# Editing a minibinder against the LexA repressor

This site on the LexA repressor of Syntrophomonas wolfei subsp. wolfei asks a binder to match two kinds of surface at once. One is helical and rich in lysine and arginine, while the other mixes hydrophobic side chains, exposed backbone and glutamates along strands and loops.

Target sequence: MNNELKLGKRQKQILDFIKQSCKEKGYPPSVREIGQAVGLKSSSTVHTHLVRLEEKGLIRRDPAKPRAIIPLDDEPLLQSEALSVPVIGNVAAGSPILAEQNIDNYLSIPVDFLGSGNHFILKVKGDSMIEAGILDGDYLIVREQADASNGEIVVALLDNEATVKRFYRRDDYVELRPENALMDPITVNNVQVAGKVAGLLRRI

Starting minibinder, 94 residues: MEEQIKEIIELYEEYKKELEGKKEIVKYMKQFIDAYEKGESDDAILYKVELLMDAFLDNIQDDDENGPELDRIMREFFVKLNLLRSQIVLKRHQ

Predicted structure:
Amino acid sequence: MNNELKLGKRQKQILDFIKQSCKEKGYPPSVREIGQAVGLKSSSTVHTHLVRLEEKGLIRRDPAKPRAIIPLDDEPLLQSEALSVPVIGNVAAGSPILAEQNIDNYLSIPVDFLGSGNHFILKVKGDSMIEAGILDGDYLIVREQADASNGEIVVALLDNEATVKRFYRRDDYVELRPENALMDPITVNNVQVAGKVAGLLRRI
Amino acid sequence: MEEQIKEIIELYEEYKKELEGKKEIVKYMKQFIDAYEKGESDDAILYKVELLMDAFLDNIQDDDENGPELDRIMREFFVKLNLLRSQIVLKRHQ
Repeated sequence: MNNELKLGKRQKQILDFIKQSCKEKGYPPSVREIGQAVGLKSSSTVHTHLVRLEEKGLIRRDPAKPRAIIPLDDEPLLQSEALSVPVIGNVAAGSPILAEQNIDNYLSIPVDFLGSGNHFILKVKGDSMIEAGILDGDYLIVREQADASNGEIVVALLDNEATVKRFYRRDDYVELRPENALMDPITVNNVQVAGKVAGLLRRI
Repeated sequence: MEEQIKEIIELYEEYKKELEGKKEIVKYMKQFIDAYEKGESDDAILYKVELLMDAFLDNIQDDDENGPELDRIMREFFVKLNLLRSQIVLKRHQ
């Protein structure tokens, strides 16, 4: 399969640089070196190109290795279909969670790991969910939705910050419960639910 | 899905003048709109979406040539097109 016929000019330049670097040096280039070679100042833009090249089966990356970009020249790897799932950074006041200014980068996730609907990824900060097995530094795959059932683990927006808690709607208020015996629930009259936690990725 | 397509078309009408000089984007956007209006299959729409995503990404410069506003506009298109791609692909797997 010759997926190189589907490449834009910049994606072709990136792929060619990766191939050349591997041939000349015996190891792949860094994201920074790629950006310098093709005139892109943003590592996020370079990263997005790499995700697209990977989705097209033209490169492979080892997630455990920071420089493991492998061009697939002569024997392209047949990969299951994957989607670019946005990783959310800081949430701008009043913006939808999936607005461009909130997206730091993308991760390629196999379709079989995703359910229906739109998804985003949130990196866990802190210990509030440790008793549910969710640790600081984990990446949560979140299905975007505004509703939640009692007992579900959700991403809620409080003061324009994302928080991960169990959701309980009571008569006149919402209770957001941590899974940490040392922490107290948060009680609010109303809350914006950004989504339901549907999966977890952890690098050990 | 239909709602996401309409959002993309509305965004294009809003920024048509700013995008006028990006010939591949204009070409693929017209093909995308035409495919939608003709009621072409989800797979045909998906193909146009993938061409557009790559065209927008290829034109983001991160320098003074485009300026920060044009790059921001093109990133917004990439986000919305990626959501549409995801909706179409996930629909096929159900």

Every structure and binding effect described here is computed, not measured. Each variant is made from the running best and compared with it.

## 1. V79N/Q94S

The V79N/Q94S variant is predicted to bind the target worse. On binder helix 4, Val79 rests against target Glu100 and Ile103. Asn79 keeps the Ile103 contact and hydrogen-bonds to the backbone of target Leu98, which may not repay the cost of stripping water from an amide. At the binder's C-terminus, Ser94 loses the contact with target Ser116, so either edit could be responsible. Neither is kept.

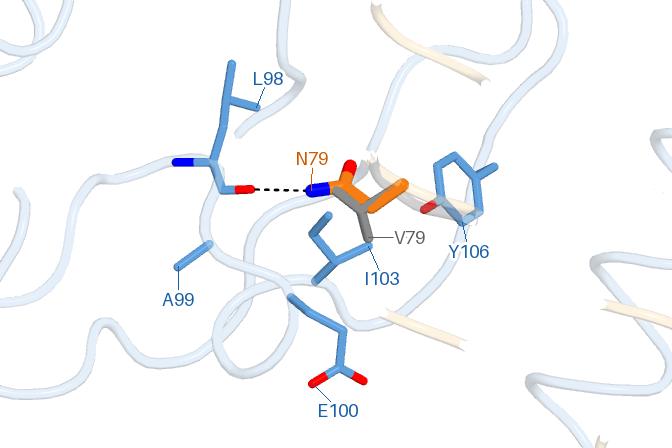
V79N near target Leu98, Glu100 and Ile103, with the old side chain gray, the new one orange and target residues blue. Dashes in these pictures mark polar contacts in a single prediction; the text counts only contacts that most of the models share.

## 2. E50N/Q61D

The prediction for E50N/Q61D is affinity-neutral. On binder helix 3, Asn50 replaces a salt bridge to target Arg52 with a hydrogen bond. In the following loop, Asp61 hydrogen-bonds to target Thr45, whereas Gln61 reaches target Arg10. These polar exchanges appear to balance, and the starting design remains the running best.

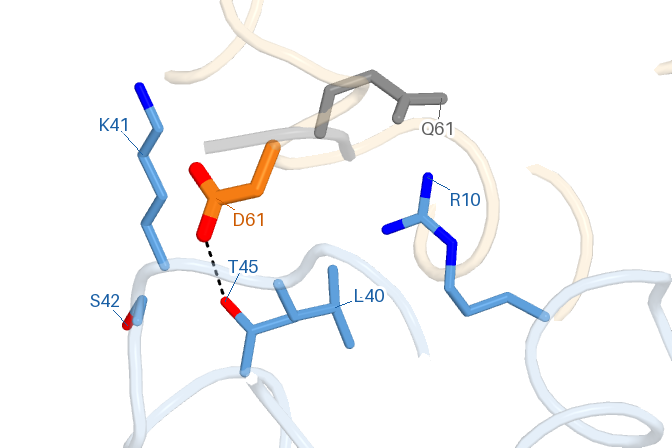
Q61D with target Arg10, Ser42 and Thr45.

## 3. M53Q/S86F

With M53Q/S86F introduced, predicted affinity falls sharply. In the running best, binder Met53 lies against target Arg52, and binder Ser86 against target Leu83. The variant cannot be placed reliably on the target, so there are no new contacts to interpret. A bulky phenylalanine might crowd the target strand, or glutamine might replace methionine's packing poorly. Both edits are dropped.

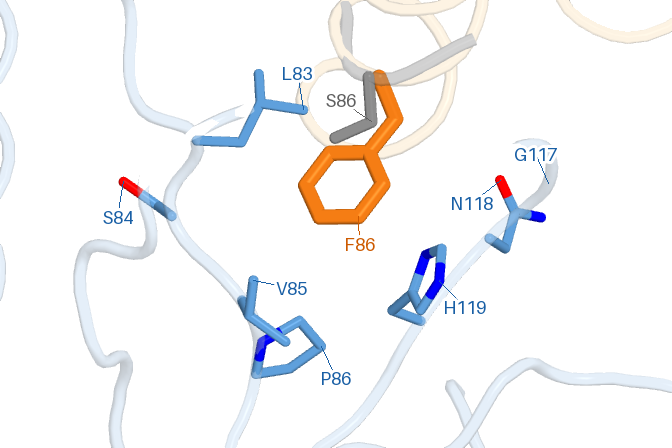
S86F with target Leu83, Ser84, Pro86 and Asn118.

## 4. K17E/E50S

The modelled outcome of K17E/E50S is essentially no change in binding. Position 17, on binder helix 1, has no lasting target contact with either charge. Binder Ser50 hydrogen-bonds to target Arg52 in place of the salt bridge, while binder Asp58 gains a salt bridge to target Arg10, perhaps compensating. The edits are not carried forward.

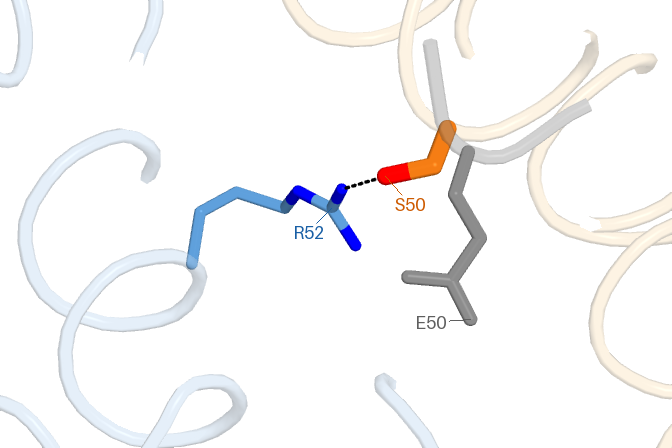
E50S beside target Arg52.

## 5. E50W/N82L

The E50W/N82L variant is expected to lose affinity. Binder Trp50 gives up target Arg52 and lies against target Leu5, Lys6, Lys56 and Leu78. On binder helix 4, Leu82 touches target Pro86 and Tyr106 but cannot make Asn82's hydrogen bond to the backbone of target Ser84. The added packing apparently fails to replace the polar interactions, and both edits are discarded.

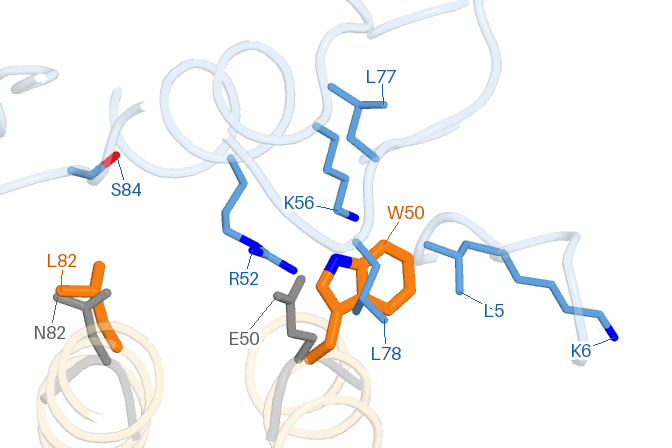
E50W/N82L with target Lys6, Arg52, Lys56 and Ser84.

## 6. Q61M/F78Y

The Q61M/F78Y variant is predicted to bind about as well as the running best. Binder Met61 leans on target Arg10 instead of hydrogen-bonding to it. On helix 4, Tyr78 meets target Thr48 and Tyr106 just as phenylalanine does, suggesting that the shared ring does the work. The starting design stays.

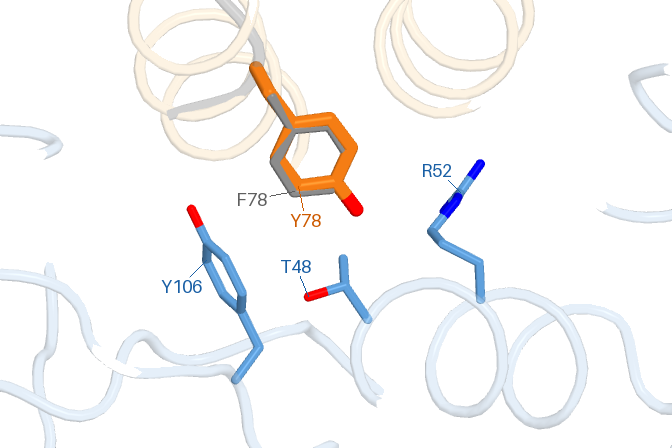
F78Y among target Thr48, Arg52 and Tyr106.

## 7. V79L/S86N

The prediction for V79L/S86N is affinity-enhancing. Where binder Val79 touches target Glu100 and Ile103, the longer Leu79 reaches a largely nonpolar patch of target Pro86, Ala99, Ile103 and Tyr106. Binder Asn86 stays against target Leu83 and adds a hydrogen bond to the backbone of target Ser84. Fuller hydrophobic burial and an amide long enough to reach the strand are both plausible gains, although their shares cannot be separated. This variant becomes the running best.

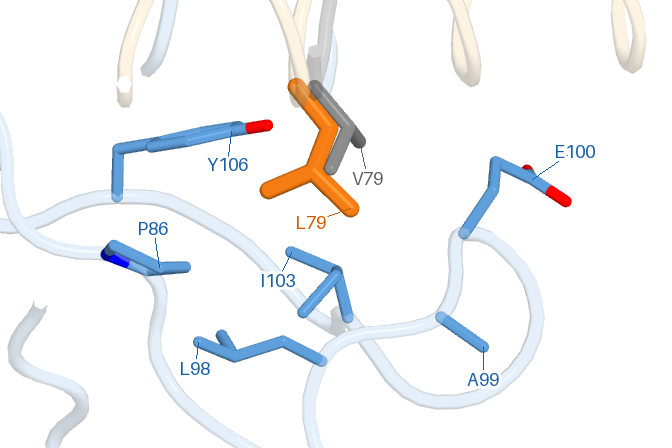
V79L with target Pro86, Ala99, Ile103 and Tyr106.

## 8. Q61D/L83I

With Q61D/L83I introduced, computed affinity holds steady. Binder Asp61 leaves target Arg10 and hydrogen-bonds to the backbone of target Lys41 and Ser42. Its neighbour Asp62 loses target Ser42 and Thr45, so the loop seems to trade one attachment for another. On binder helix 4, Ile83 retains leucine's contact with target Leu98 but not with Asn118. The pair is not adopted.

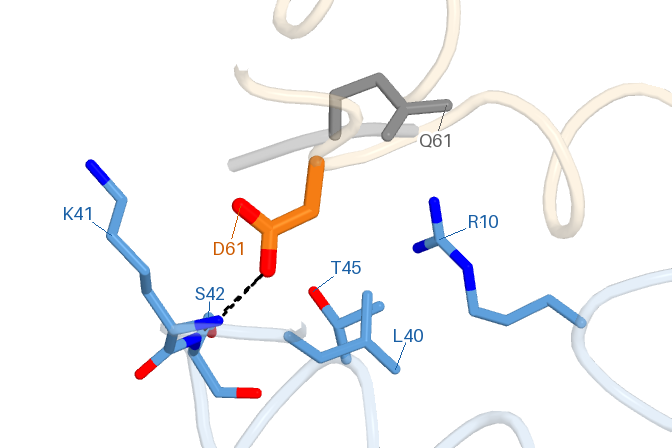
Q61D near target Arg10, Leu40, Lys41, Ser42 and Thr45.

## 9. Q4I/R75K

The predicted outcome of Q4I/R75K is a loss of binding. On binder helix 1, Gln4 only grazes target Asn118, and Ile4 has no stable contact. On helix 4, Lys75 still touches target Glu100 but lacks Arg75's salt bridge. Lysine's shorter reach is a plausible cause, though the edit is not tested alone. The running best stands.

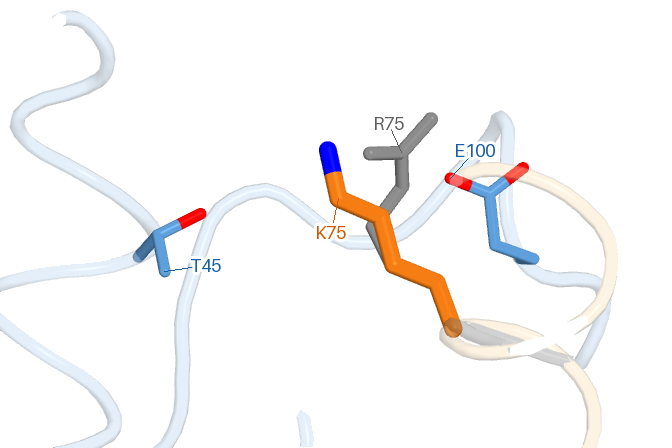
R75K with target Thr45 and Glu100.

## 10. L57G/I60E

The L57G/I60E variant is expected to roughly keep the affinity of the running best. Glycine removes the helix 3 side chain that rests on target Thr48 and His49. In the binder loop, Glu60 forms a salt bridge with target Lys9, where isoleucine makes only glancing contacts. The binder also shifts: its Glu24 and Tyr28 take over target Arg52 from Glu50 and Met53. This rearrangement may mask the cost of losing Leu57. Neither edit is retained.

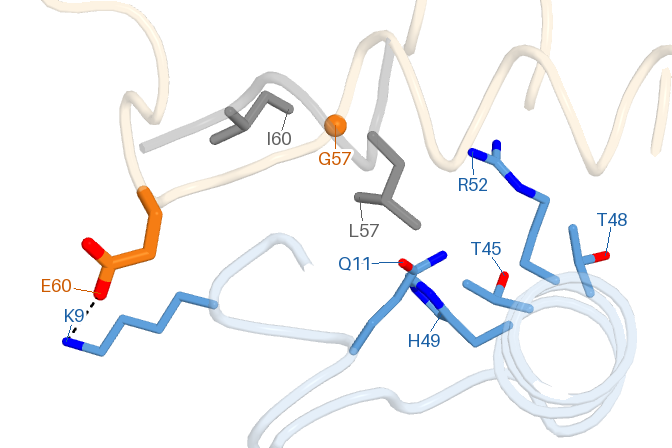
L57G/I60E with target Lys9, Thr48, His49 and Arg52.

## 11. L51Y/E76H

The L51Y/E76H variant is modelled as binding the target worse. Binder position 51, on helix 3, touches target Lys6 before and after, and position 76, on helix 4, likewise stays against target Glu100. The cost may be indirect, since binder Arg75 loses its salt bridge to Glu100 and binder Asp58 its packing against target Arg10. Both edits are dropped.

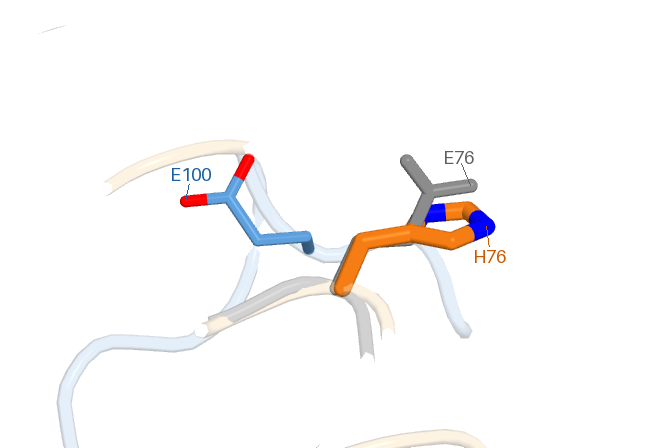
E76H beside target Glu100.

## 12. L51Q/E76Y

The prediction for L51Q/E76Y is affinity-reducing. Binder Gln51 loses leucine's contact with target Lys6, while Tyr76 remains against target Glu100. The salt bridge from binder Glu50 to target Arg52 also disappears. As in the previous variant, the cause could be removing Leu51, placing a ring at 76, or both. The running best is unchanged.

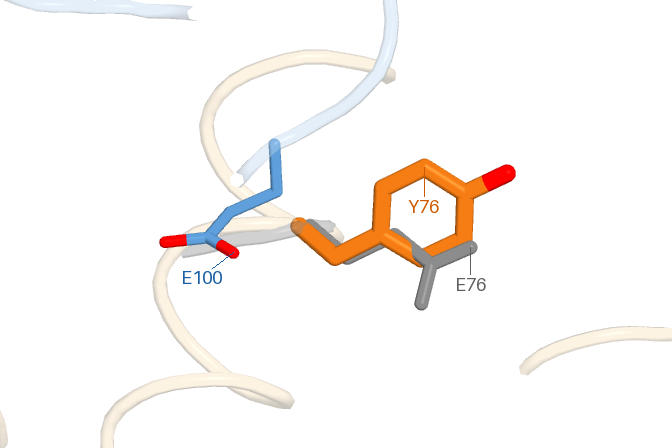
E76Y beside target Glu100.

## 13. E50D/L83I

With E50D/L83I introduced, predicted affinity rises. The shorter binder Asp50 preserves the salt bridge to target Arg52 and adds a backbone-mediated hydrogen bond with it. Binder Ile83 again keeps target Leu98 and loses Asn118, and binder Ile60 gains a backbone hydrogen bond with target Arg10. L83I also appears in the neutral variant 8, which hints at a contribution from Asp50 without isolating it. Both edits join the running best.

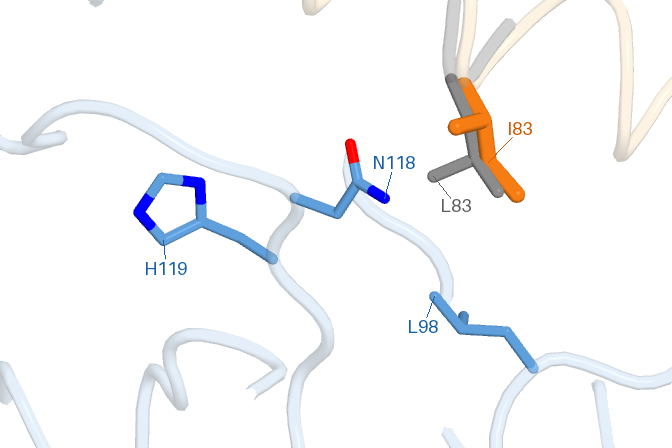
L83I with target Leu98, Asn118 and His119.

## 14. E10A/E76K

The computed outcome of E10A/E76K is a slight improvement in binding. Position 10, on binder helix 1, makes no persistent target contact either way. Binder Lys76 replaces an acid beside target Glu100 with a salt-bridging partner. Binder Arg72 also pairs with Glu100, but Arg75 lets go, and binder Ile83 loses target Leu98. These trades may explain why the gain is small. Both edits are kept.

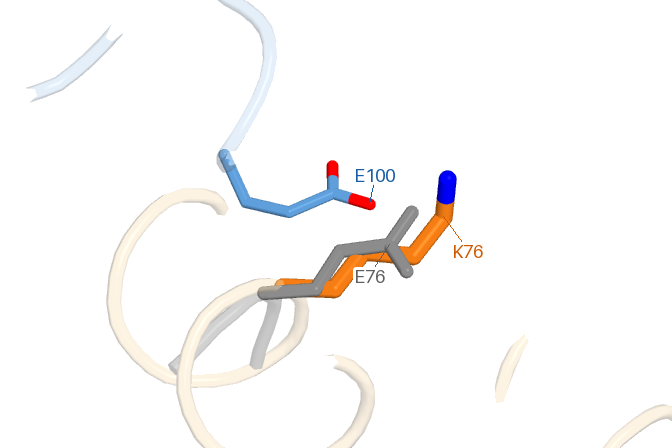
E76K beside target Glu100.

## The final design

Variant 14 is the overall best. It carries E10A/E50D/E76K/V79L/L83I/S86N and is predicted to bind far better than the starting design, with moderate confidence in the modelled interface.

Final sequence: MEEQIKEIIALYEEYKKELEGKKEIVKYMKQFIDAYEKGESDDAILYKVDLLMDAFLDNIQDDDENGPELDRIMRKFFLKLNILRNQIVLKRHQ

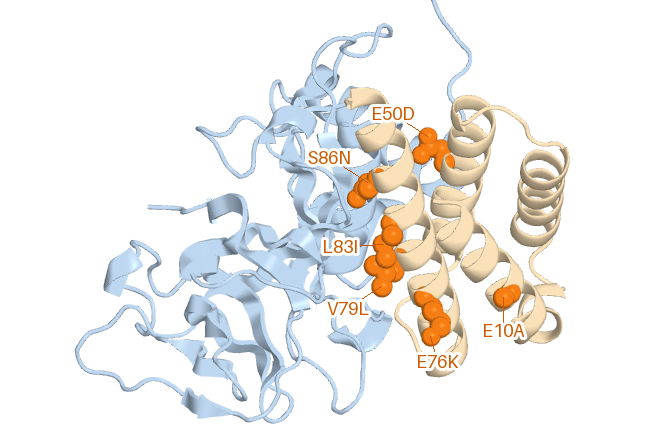
The final complex, with the target pale blue, the binder pale orange and side chains that differ from the start as orange spheres.

## What this target wants from a binder

Against the target's basic helices, the predictions favor acids on binder helix 3. Asp50 and Asp54 pair with target Arg52, Asp54 also reaches target Lys56, and Asp58 hydrogen-bonds to the backbone of target Lys9 and Arg10. Binder Leu51, Met53 and Leu57 supply the surrounding packing, while loop position 61 appears tolerant.

Along binder helix 4, they favor an aromatic ring at 78, leucine at 79 for the patch around target Ile103, and asparagines at 82 and 86 for the backbone of target Ser84. Basic side chains suit target Glu100 when they can form a salt bridge.

The predictions argue against a polar residue at binder position 79, bulky rings at 50, 76 or 86, replacing Leu51, Met53 or Asn82, and leaving target Glu100 without a salt bridge. Each of these cautions is an inference from paired edits.